Mutating a minibinder against an ASCH domain-containing protein

An asparagine on a loop was the most distinctive residue of this site, hydrogen-bonded to several parts of the binder at once. It belonged to the target, a bacterial ASCH domain-containing protein, and the binder was a helical miniprotein of 93 residues.

Target sequence: MDDTKPWWHELNQFSFGDSAEMADELAALVVQGIKTGTSWLVSEGQQTFVGQQHVVLNGAGRPVAVIETTELRQLPYNEVDAAFAYDSGEEDRSLANWRLGYQRFYERQGKFAIDMLMYCERFKLIDVIN

Starting binder sequence: SEEEEKKIGKALGDLIVLNAKAAKKFMLFLVEYEPEIGKRYLDAFSKHIEESKKGMDQRAKDNIKHFLRLMIEETKNEEFKKRFKELLEVVEQ

In silico complex, binder last:
């Protein structure tokens, strides 16, 4: 192991959303402790497991946080609960705006369906980078 | 066969997205000790990337780029390192 590299160097990495602006906004919410959940389509494949750590990137591709998965569920889009929407931390944290936001996101990709299966991940903040 | 190559490319992509560190260890072994198999896997993975990159979500792309950067850092074989660099350029576009 190379001692000159940060301890998180080999962890999986990602940025949120589909734009640099969204990645900056959502990464900031993670650093602030507001965002402790995220979702993606089951058809996109499993991207974590409970106990796995990930580096969160900002819109410039820079590491800003390390998170650890604490829960991973599969739910139809229209069955996601208000508690999870709140933990997702986006918009006003309401279920209504969570649904609207994910609908718009997946409509832009041509992937939206009312009963699409979603991974719903909860995570905890492990470290703030820099 | 073409079907087997598609399965190999997809399987490596799936492993990278789930655990880039494990994928790195696997490919470093092939590059060092089984380079003909390593070439086959890289060829299959490269084709998979070409066919799937437009429909690929951002988290998957981020992990594929990260995997390629880790491979570039640690691969000692210059021919393989060059190929990883070329593929990284493809993914970054």
């Amino acid at each position: 192991m190379d001692d000159t590299k940060p301890w998180w160097h080999e962890l999986n990495q990602f940025s949120f959303g589909d734009s640099a602006e969204m990645a900056d906004e959502l990464a900031a919410l993670v650093v602030q402790g507001i965002k402790t959940g995220t979702s993606w389509l089951v058809s996109e494949g499993q991207q974590t497991f409970v106990g796995q750590q990930h580096v969160v990137l900002n819109g410039a591709g820079r590491p800003v946080a390390v998170i650890e998965t604490t829960e991973l569920r599969q739910l139809p889009y229209n069955e996601v609960d208000a508690a999870f929407a709140y933990d997702s931390g986006e918009e006003d944290r309401s279920l209504a705006n969570w649904r609207l936001g994910y609908q718009r996101f997946y409509e832009r990709q041509g992937k939206f369906a009312i009963d699409m299966l979603m991974y719903c991940e909860r995570f905890k903040l492990i470290d703030v980078i820099n | 066969s073409e079907e087997e190559e598609k399965k190999i490319g997809k399987a490596l992509g799936d492993l990278i997205v789930l655990n880039a560190k494990a994928a790195k260890k696997f490919m470093l072994f092939l590059v060092e000790y089984e380079p003909e198999i390593g070439k086959r896997y890289l060829d299959a993975f490269s084709k998979h990337i070409e066919e799937s990159k437009k429909g690929m979500d951002q988290r998957a792309k981020d992990n594929i780029k990260h995997f390629l950067r880790l491979m570039i850092e640690e691969t000692k074989n210059e021919e393989f390192k060059k190929r990883f660099k070329e593929l990284l350029e493809v993914v970054e576009q």

Every structure and outcome here reflects a computed view of the interface, not a laboratory measurement. The asparagine, target Asn12, bonded to binder Asn63 and to the backbone of binder Ile16, Val17 and Ala20. Each mutant was compared with the parent sequence, meaning the best design up to that point.

Here alanine 20 to valine, in the binder's helix 2, was examined. The alanine's backbone had bonded to target Asn12. Predicted binding was essentially unaffected, and the parent sequence stayed. Valine kept the bond and also rested against Asn12, without evident benefit.

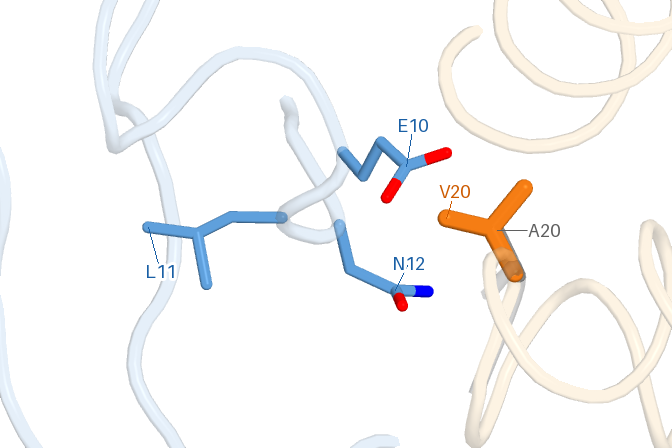
Alanine 20 (gray) to valine (orange), with target Glu10, Leu11 and Asn12 in blue. These views use one predicted model apiece and draw its polar contacts as dashes; a bond that most other predictions lack is treated as absent in the text.

Leucine 70 to asparagine changed a helix 4 residue that lay against target His9 and Glu10. Modelled binding under this mutation was impaired. Asparagine found no lasting partner, and binder His66 and Glu73 lost hydrogen bonds to target Leu11 and His9, respectively. Leucine's bulk had probably steadied this stretch.

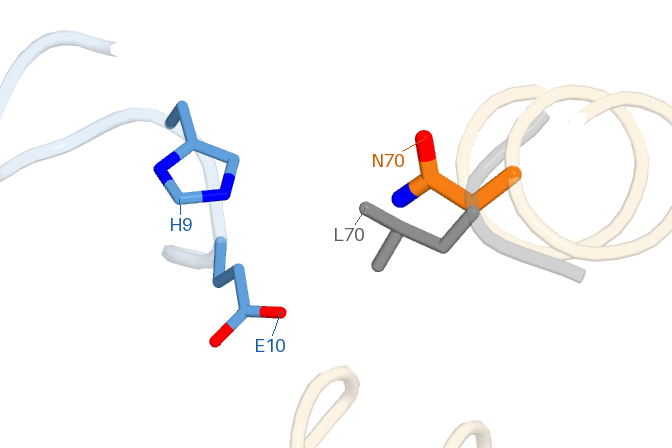
Leucine 70 to asparagine, with target His9 and Glu10.

Histidine 66 to arginine, also in helix 4, replaced a ring that bonded to the backbone of target His9 and Leu11 and leaned on Gln13. The mutant's predicted affinity was far lower than the parent's. The binder could not be placed reliably, so a poor fit for the long, charged arginine was only a guess.

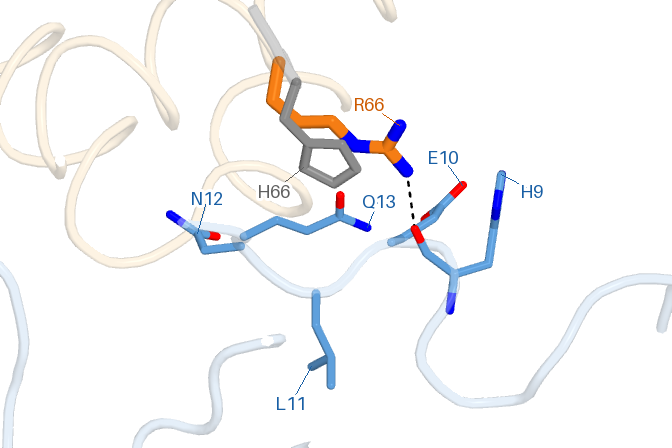
Histidine 66 to arginine, with target His9 through Gln13.

Aspartate 62 to glutamate was examined next. From helix 4, aspartate had touched target Phe14 and bonded to the backbone and side chain of Ser15. Computed binding was diminished by the mutation. Glutamate held no persistent contact, suggesting that the same charge on a longer side chain missed the required geometry.

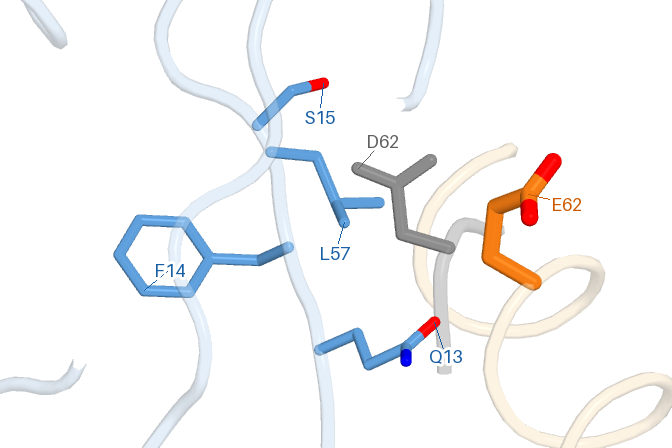
Aspartate 62 to glutamate, with target Gln13, Phe14 and Ser15.

Lysine 24 to asparagine altered a helix 2 residue that formed a salt bridge with target Glu10. Predicted binding was severely impaired. Asparagine only grazed Glu10, presumably lacking both charge and reach. Binder Lys25 took up a bridge to Glu10, but evidently could not compensate.

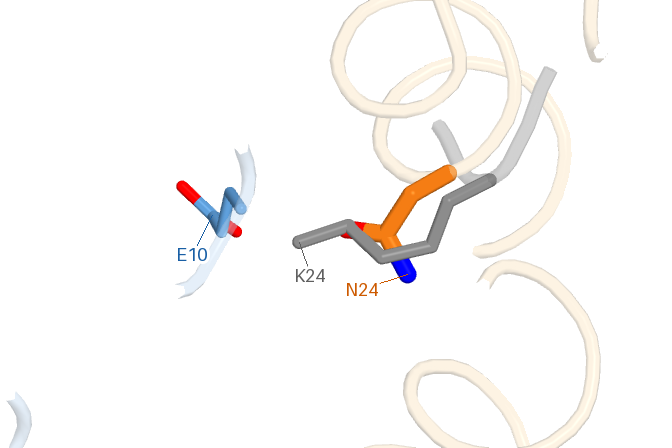
Lysine 24 to asparagine, with target Glu10.

Glutamine 58 to histidine fell in helix 4, where glutamine merely brushed target Ser15 and Gly17. Seemingly, the mutant's modelled affinity matched the parent's. Histidine lay against Ser15 and hydrogen-bonded to it, and binder Glu73 settled against target Lys5, but these additions apparently counted for little.

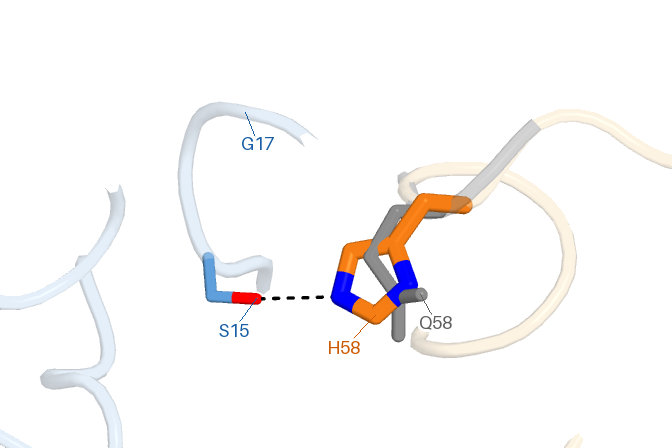
Glutamine 58 to histidine, with target Ser15 and Gly17.

Here glutamine 58 to asparagine was examined, shortening that same lightly engaged side chain. Predicted binding was largely unaffected. Asparagine bonded to the backbone of target Gly17, perhaps merely trading a bond to water for one to protein.

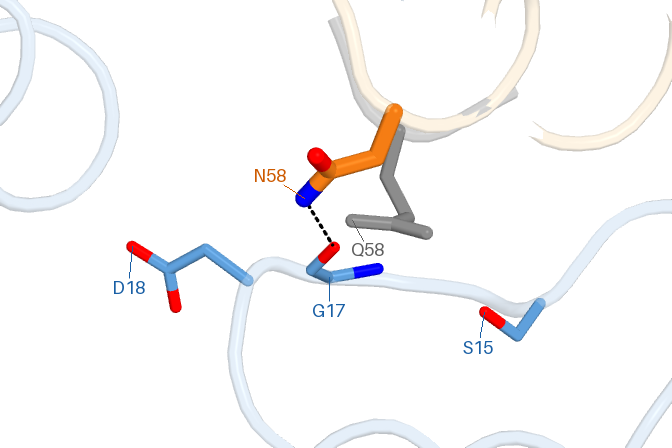
Glutamine 58 to asparagine, with target Ser15, Gly17 and Asp18.

Alanine 20 to serine added a hydroxyl where the binder's backbone met target Asn12. Computed binding under this mutation was impaired. Serine kept the backbone bond and added its own to Asn12, which may not have repaid the cost of stripping water from the hydroxyl.

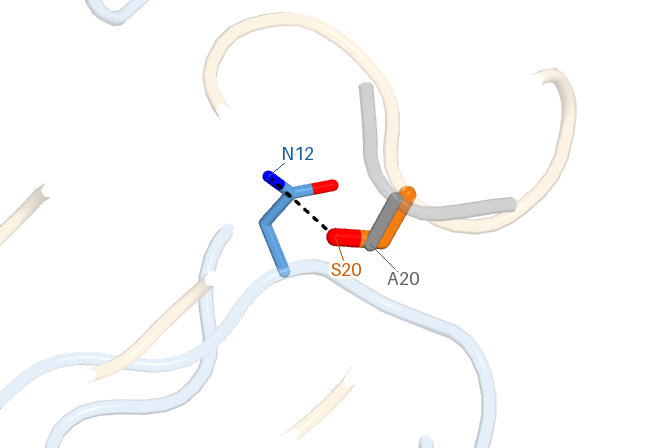
Alanine 20 to serine, with target Asn12.

Aspartate 57 to asparagine changed a binder loop residue that bonded to target Gln47 and pressed against the likewise negative Glu44. The mutant's predicted affinity was higher, and it became the parent sequence. Asparagine kept the Gln47 bond and now hydrogen-bonded to Glu44 too. Binder Arg59 gained packing with target His54, while Leu18 left target Gln47. The likely explanation was that a neutral amide of similar shape removed the repulsion and offered a hydrogen bond donor.

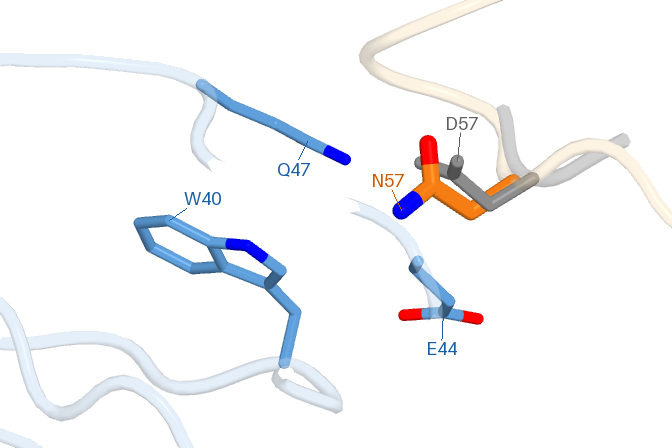
Aspartate 57 to asparagine, with target Trp40, Glu44 and Gln47.

Lysine 21 to tryptophan was then examined in helix 2. The lysine had lain along target Glu10 and paired with its charge. Modelled binding was greatly diminished. Tryptophan touched target His9 and Glu10, but the salt bridge vanished, as did that of binder Lys24. Binder Leu18 also left target Thr48, and Asn57 lost its Gln47 bond. Lost charge and added bulk probably both contributed.

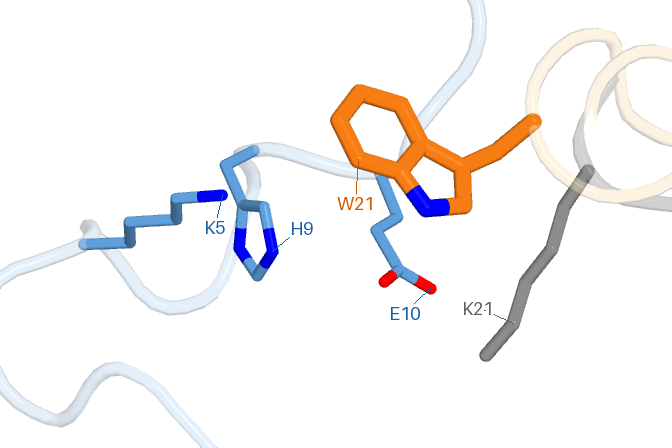
Lysine 21 to tryptophan, with target Lys5, His9 and Glu10.

Alanine 20 to valine, at the backbone contact with target Asn12, was repeated in the parent carrying Asn57. Predicted binding was improved, and the mutation was kept. Valine again rested on Asn12. Target Gln47 gained packing from binder Leu18 and Asn57 and a backbone bond from Ala60, though it lost its hydrogen bond to Asn57. Binder His66 lost a bond to target Gln13, and Leu70 left target Glu10. Since valine had earlier been neutral, its benefit may have depended on Asn57.

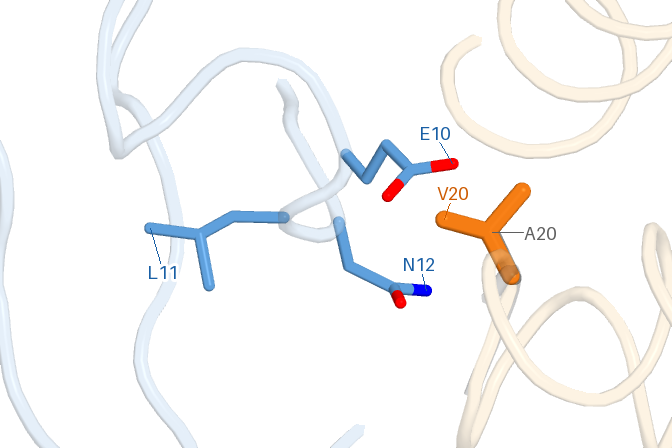
Alanine 20 to valine, with target Glu10, Leu11 and Asn12.

Glutamine 58 to lysine returned to the residue skimming target Ser15 and Gly17. The mutant's computed affinity was higher, making it the parent sequence. Lysine bonded to Ser15, while binder Asp62 gave up its bond to that side chain and Leu18 left target Gln46. Histidine had also bonded to Ser15, without benefit in an earlier parent, so the contacts alone did not explain the gain.

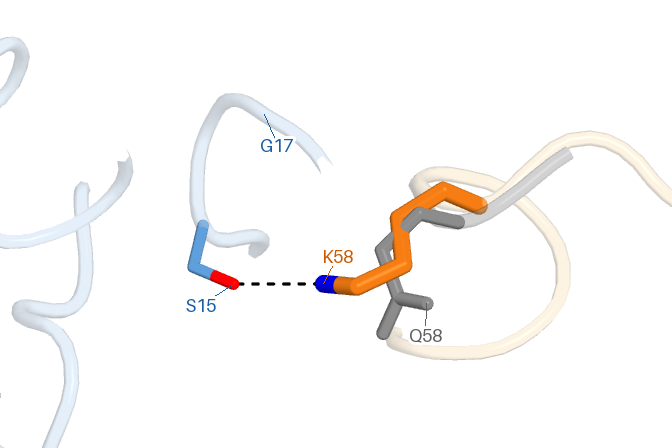
Glutamine 58 to lysine, with target Ser15 and Gly17.

Here aspartate 62 to glycine was examined. The aspartate still touched target Phe14 and bonded to the Ser15 backbone. Predicted binding was diminished. Glycine scarcely reached target Gln13, although binder Lys58 gained a bond to the target's Gly17 backbone. Together with the glutamate result, this suggested that aspartate's length suited the site.

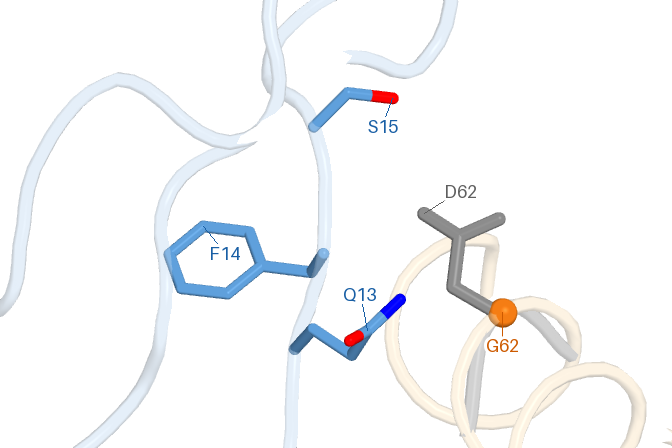
Aspartate 62 to glycine, with target Gln13, Phe14 and Ser15.

Glutamate 73 to asparagine neutralized a helix 4 residue that formed a salt bridge with target Lys5 but sat near the negative Asp2. Modelled binding was preserved, and the parent stayed. Asparagine only brushed Lys5, so lost attraction and relieved repulsion may have cancelled.

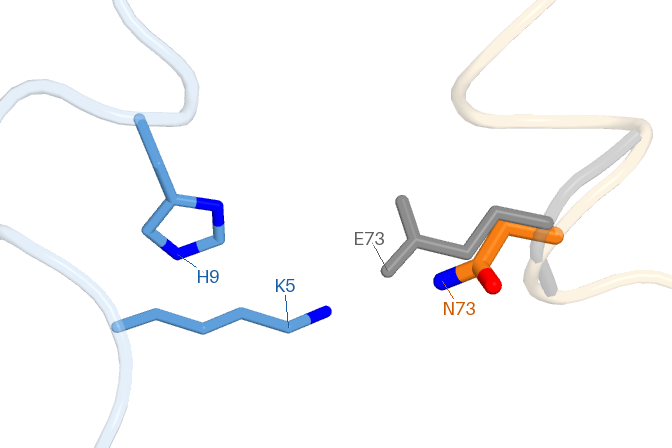
Glutamate 73 to asparagine, with target Lys5 and His9.

Arginine 59 to lysine changed a helix 4 residue that nestled among target Phe14, Gln47 and His54, hydrogen-bonded to His54 and paired with Glu121. The mutant's predicted affinity was far lower. Lysine kept the packing and the His54 bond and reached the Gln47 backbone, but the Glu121 salt bridge disappeared, and binder Asn57 lost hold of target Glu44 and Gln47. Arginine's longer, forked side chain seemed necessary to span His54 and Glu121.

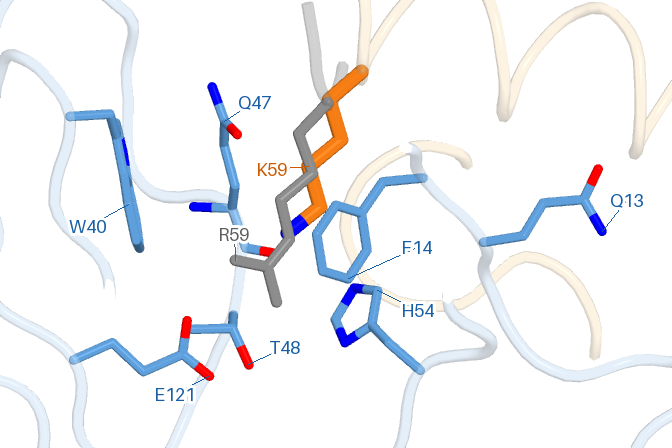
Arginine 59 to lysine, with target Phe14, Gln47, His54 and Glu121.

Valine 17 to alanine was examined in helix 1. Valine had touched target Gln47 while its backbone bonded to Asn12. Computed binding was about unchanged, and valine was retained. Alanine kept the backbone bond but lost Gln47, a loss perhaps offset by binder Leu18 regaining target Gln46.

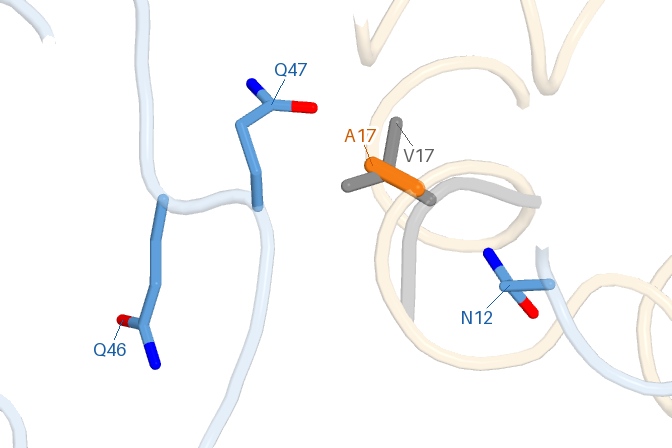
Valine 17 to alanine, with target Asn12, Gln46 and Gln47.

Valine 17 to histidine put a larger, polar ring at those same contacts. Predicted binding under this mutation was impaired. Histidine maintained them, but binder Asn57 and Ala60 lost their contacts with target Gln47, suggesting that the ring disturbed the arrangement around that glutamine.

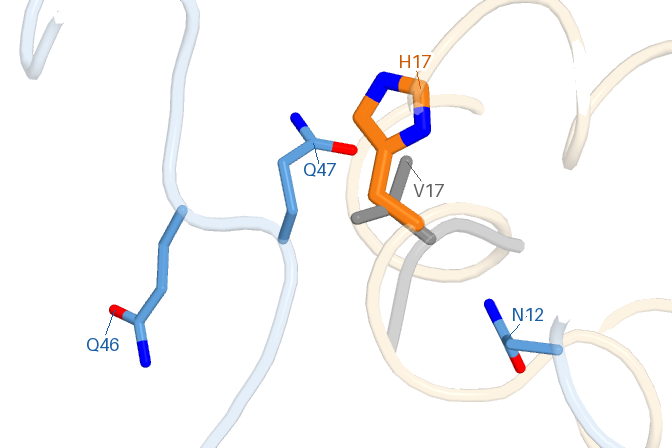
Valine 17 to histidine, with target Asn12, Gln46 and Gln47.

Leucine 12 to phenylalanine changed a helix 1 residue with no sustained target contact. Seemingly, the mutant's modelled affinity was the same as the parent's, and it was not adopted. Phenylalanine also stayed clear of the target, which probably accounted for the result.

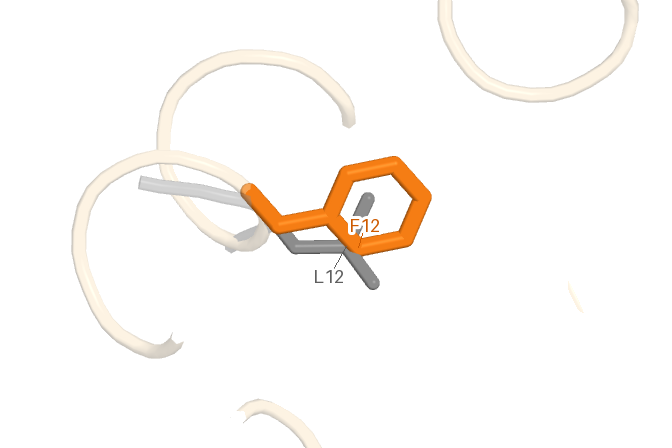
Leucine 12 to phenylalanine, with no target residue near enough to draw.

The best design therefore carried aspartate 57 to asparagine, alanine 20 to valine and glutamine 58 to lysine. It was predicted to bind far better than the starting sequence, with a confidently modelled interface.

Final binder sequence: SEEEEKKIGKALGDLIVLNVKAAKKFMLFLVEYEPEIGKRYLDAFSKHIEESKKGMNKRAKDNIKHFLRLMIEETKNEEFKKRFKELLEVVEQ

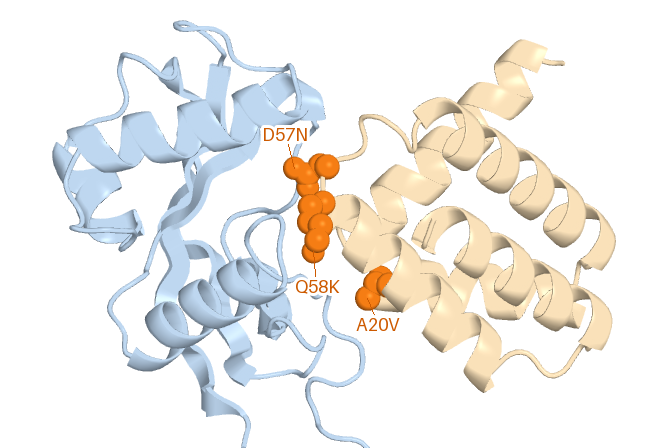
The final complex, with the target pale blue, the binder pale orange and the mutated side chains as orange spheres.

Overall, the predictions favored closely fitted polar side chains on the binder: lysines at 21 and 24 facing target Glu10, arginine at 59 reaching target His54 and Glu121, and aspartate at 62 and histidine at 66 bonding to the target's loop backbone. They preferred neutral asparagine at 57 beside target Glu44 and, once it was present, nonpolar valine at 20 against target Asn12, followed by lysine at 58 near target Ser15. Position 17 accepted valine or alanine. Binder Ile16, Leu18, Gly55, Ala60 and Asn63 also made contacts but went untested, while positions 12 and 73 tolerated the mutations tried.

The predictions disfavored an acid at binder position 57, serine at 20, histidine at 17, asparagine in place of Leu70, arginine at 66 and the loss of either lysine facing target Glu10. Even swaps that kept the charge fared worse at 59 and 62, so this target appeared to want a particular length and shape of side chain as well as a complementary charge.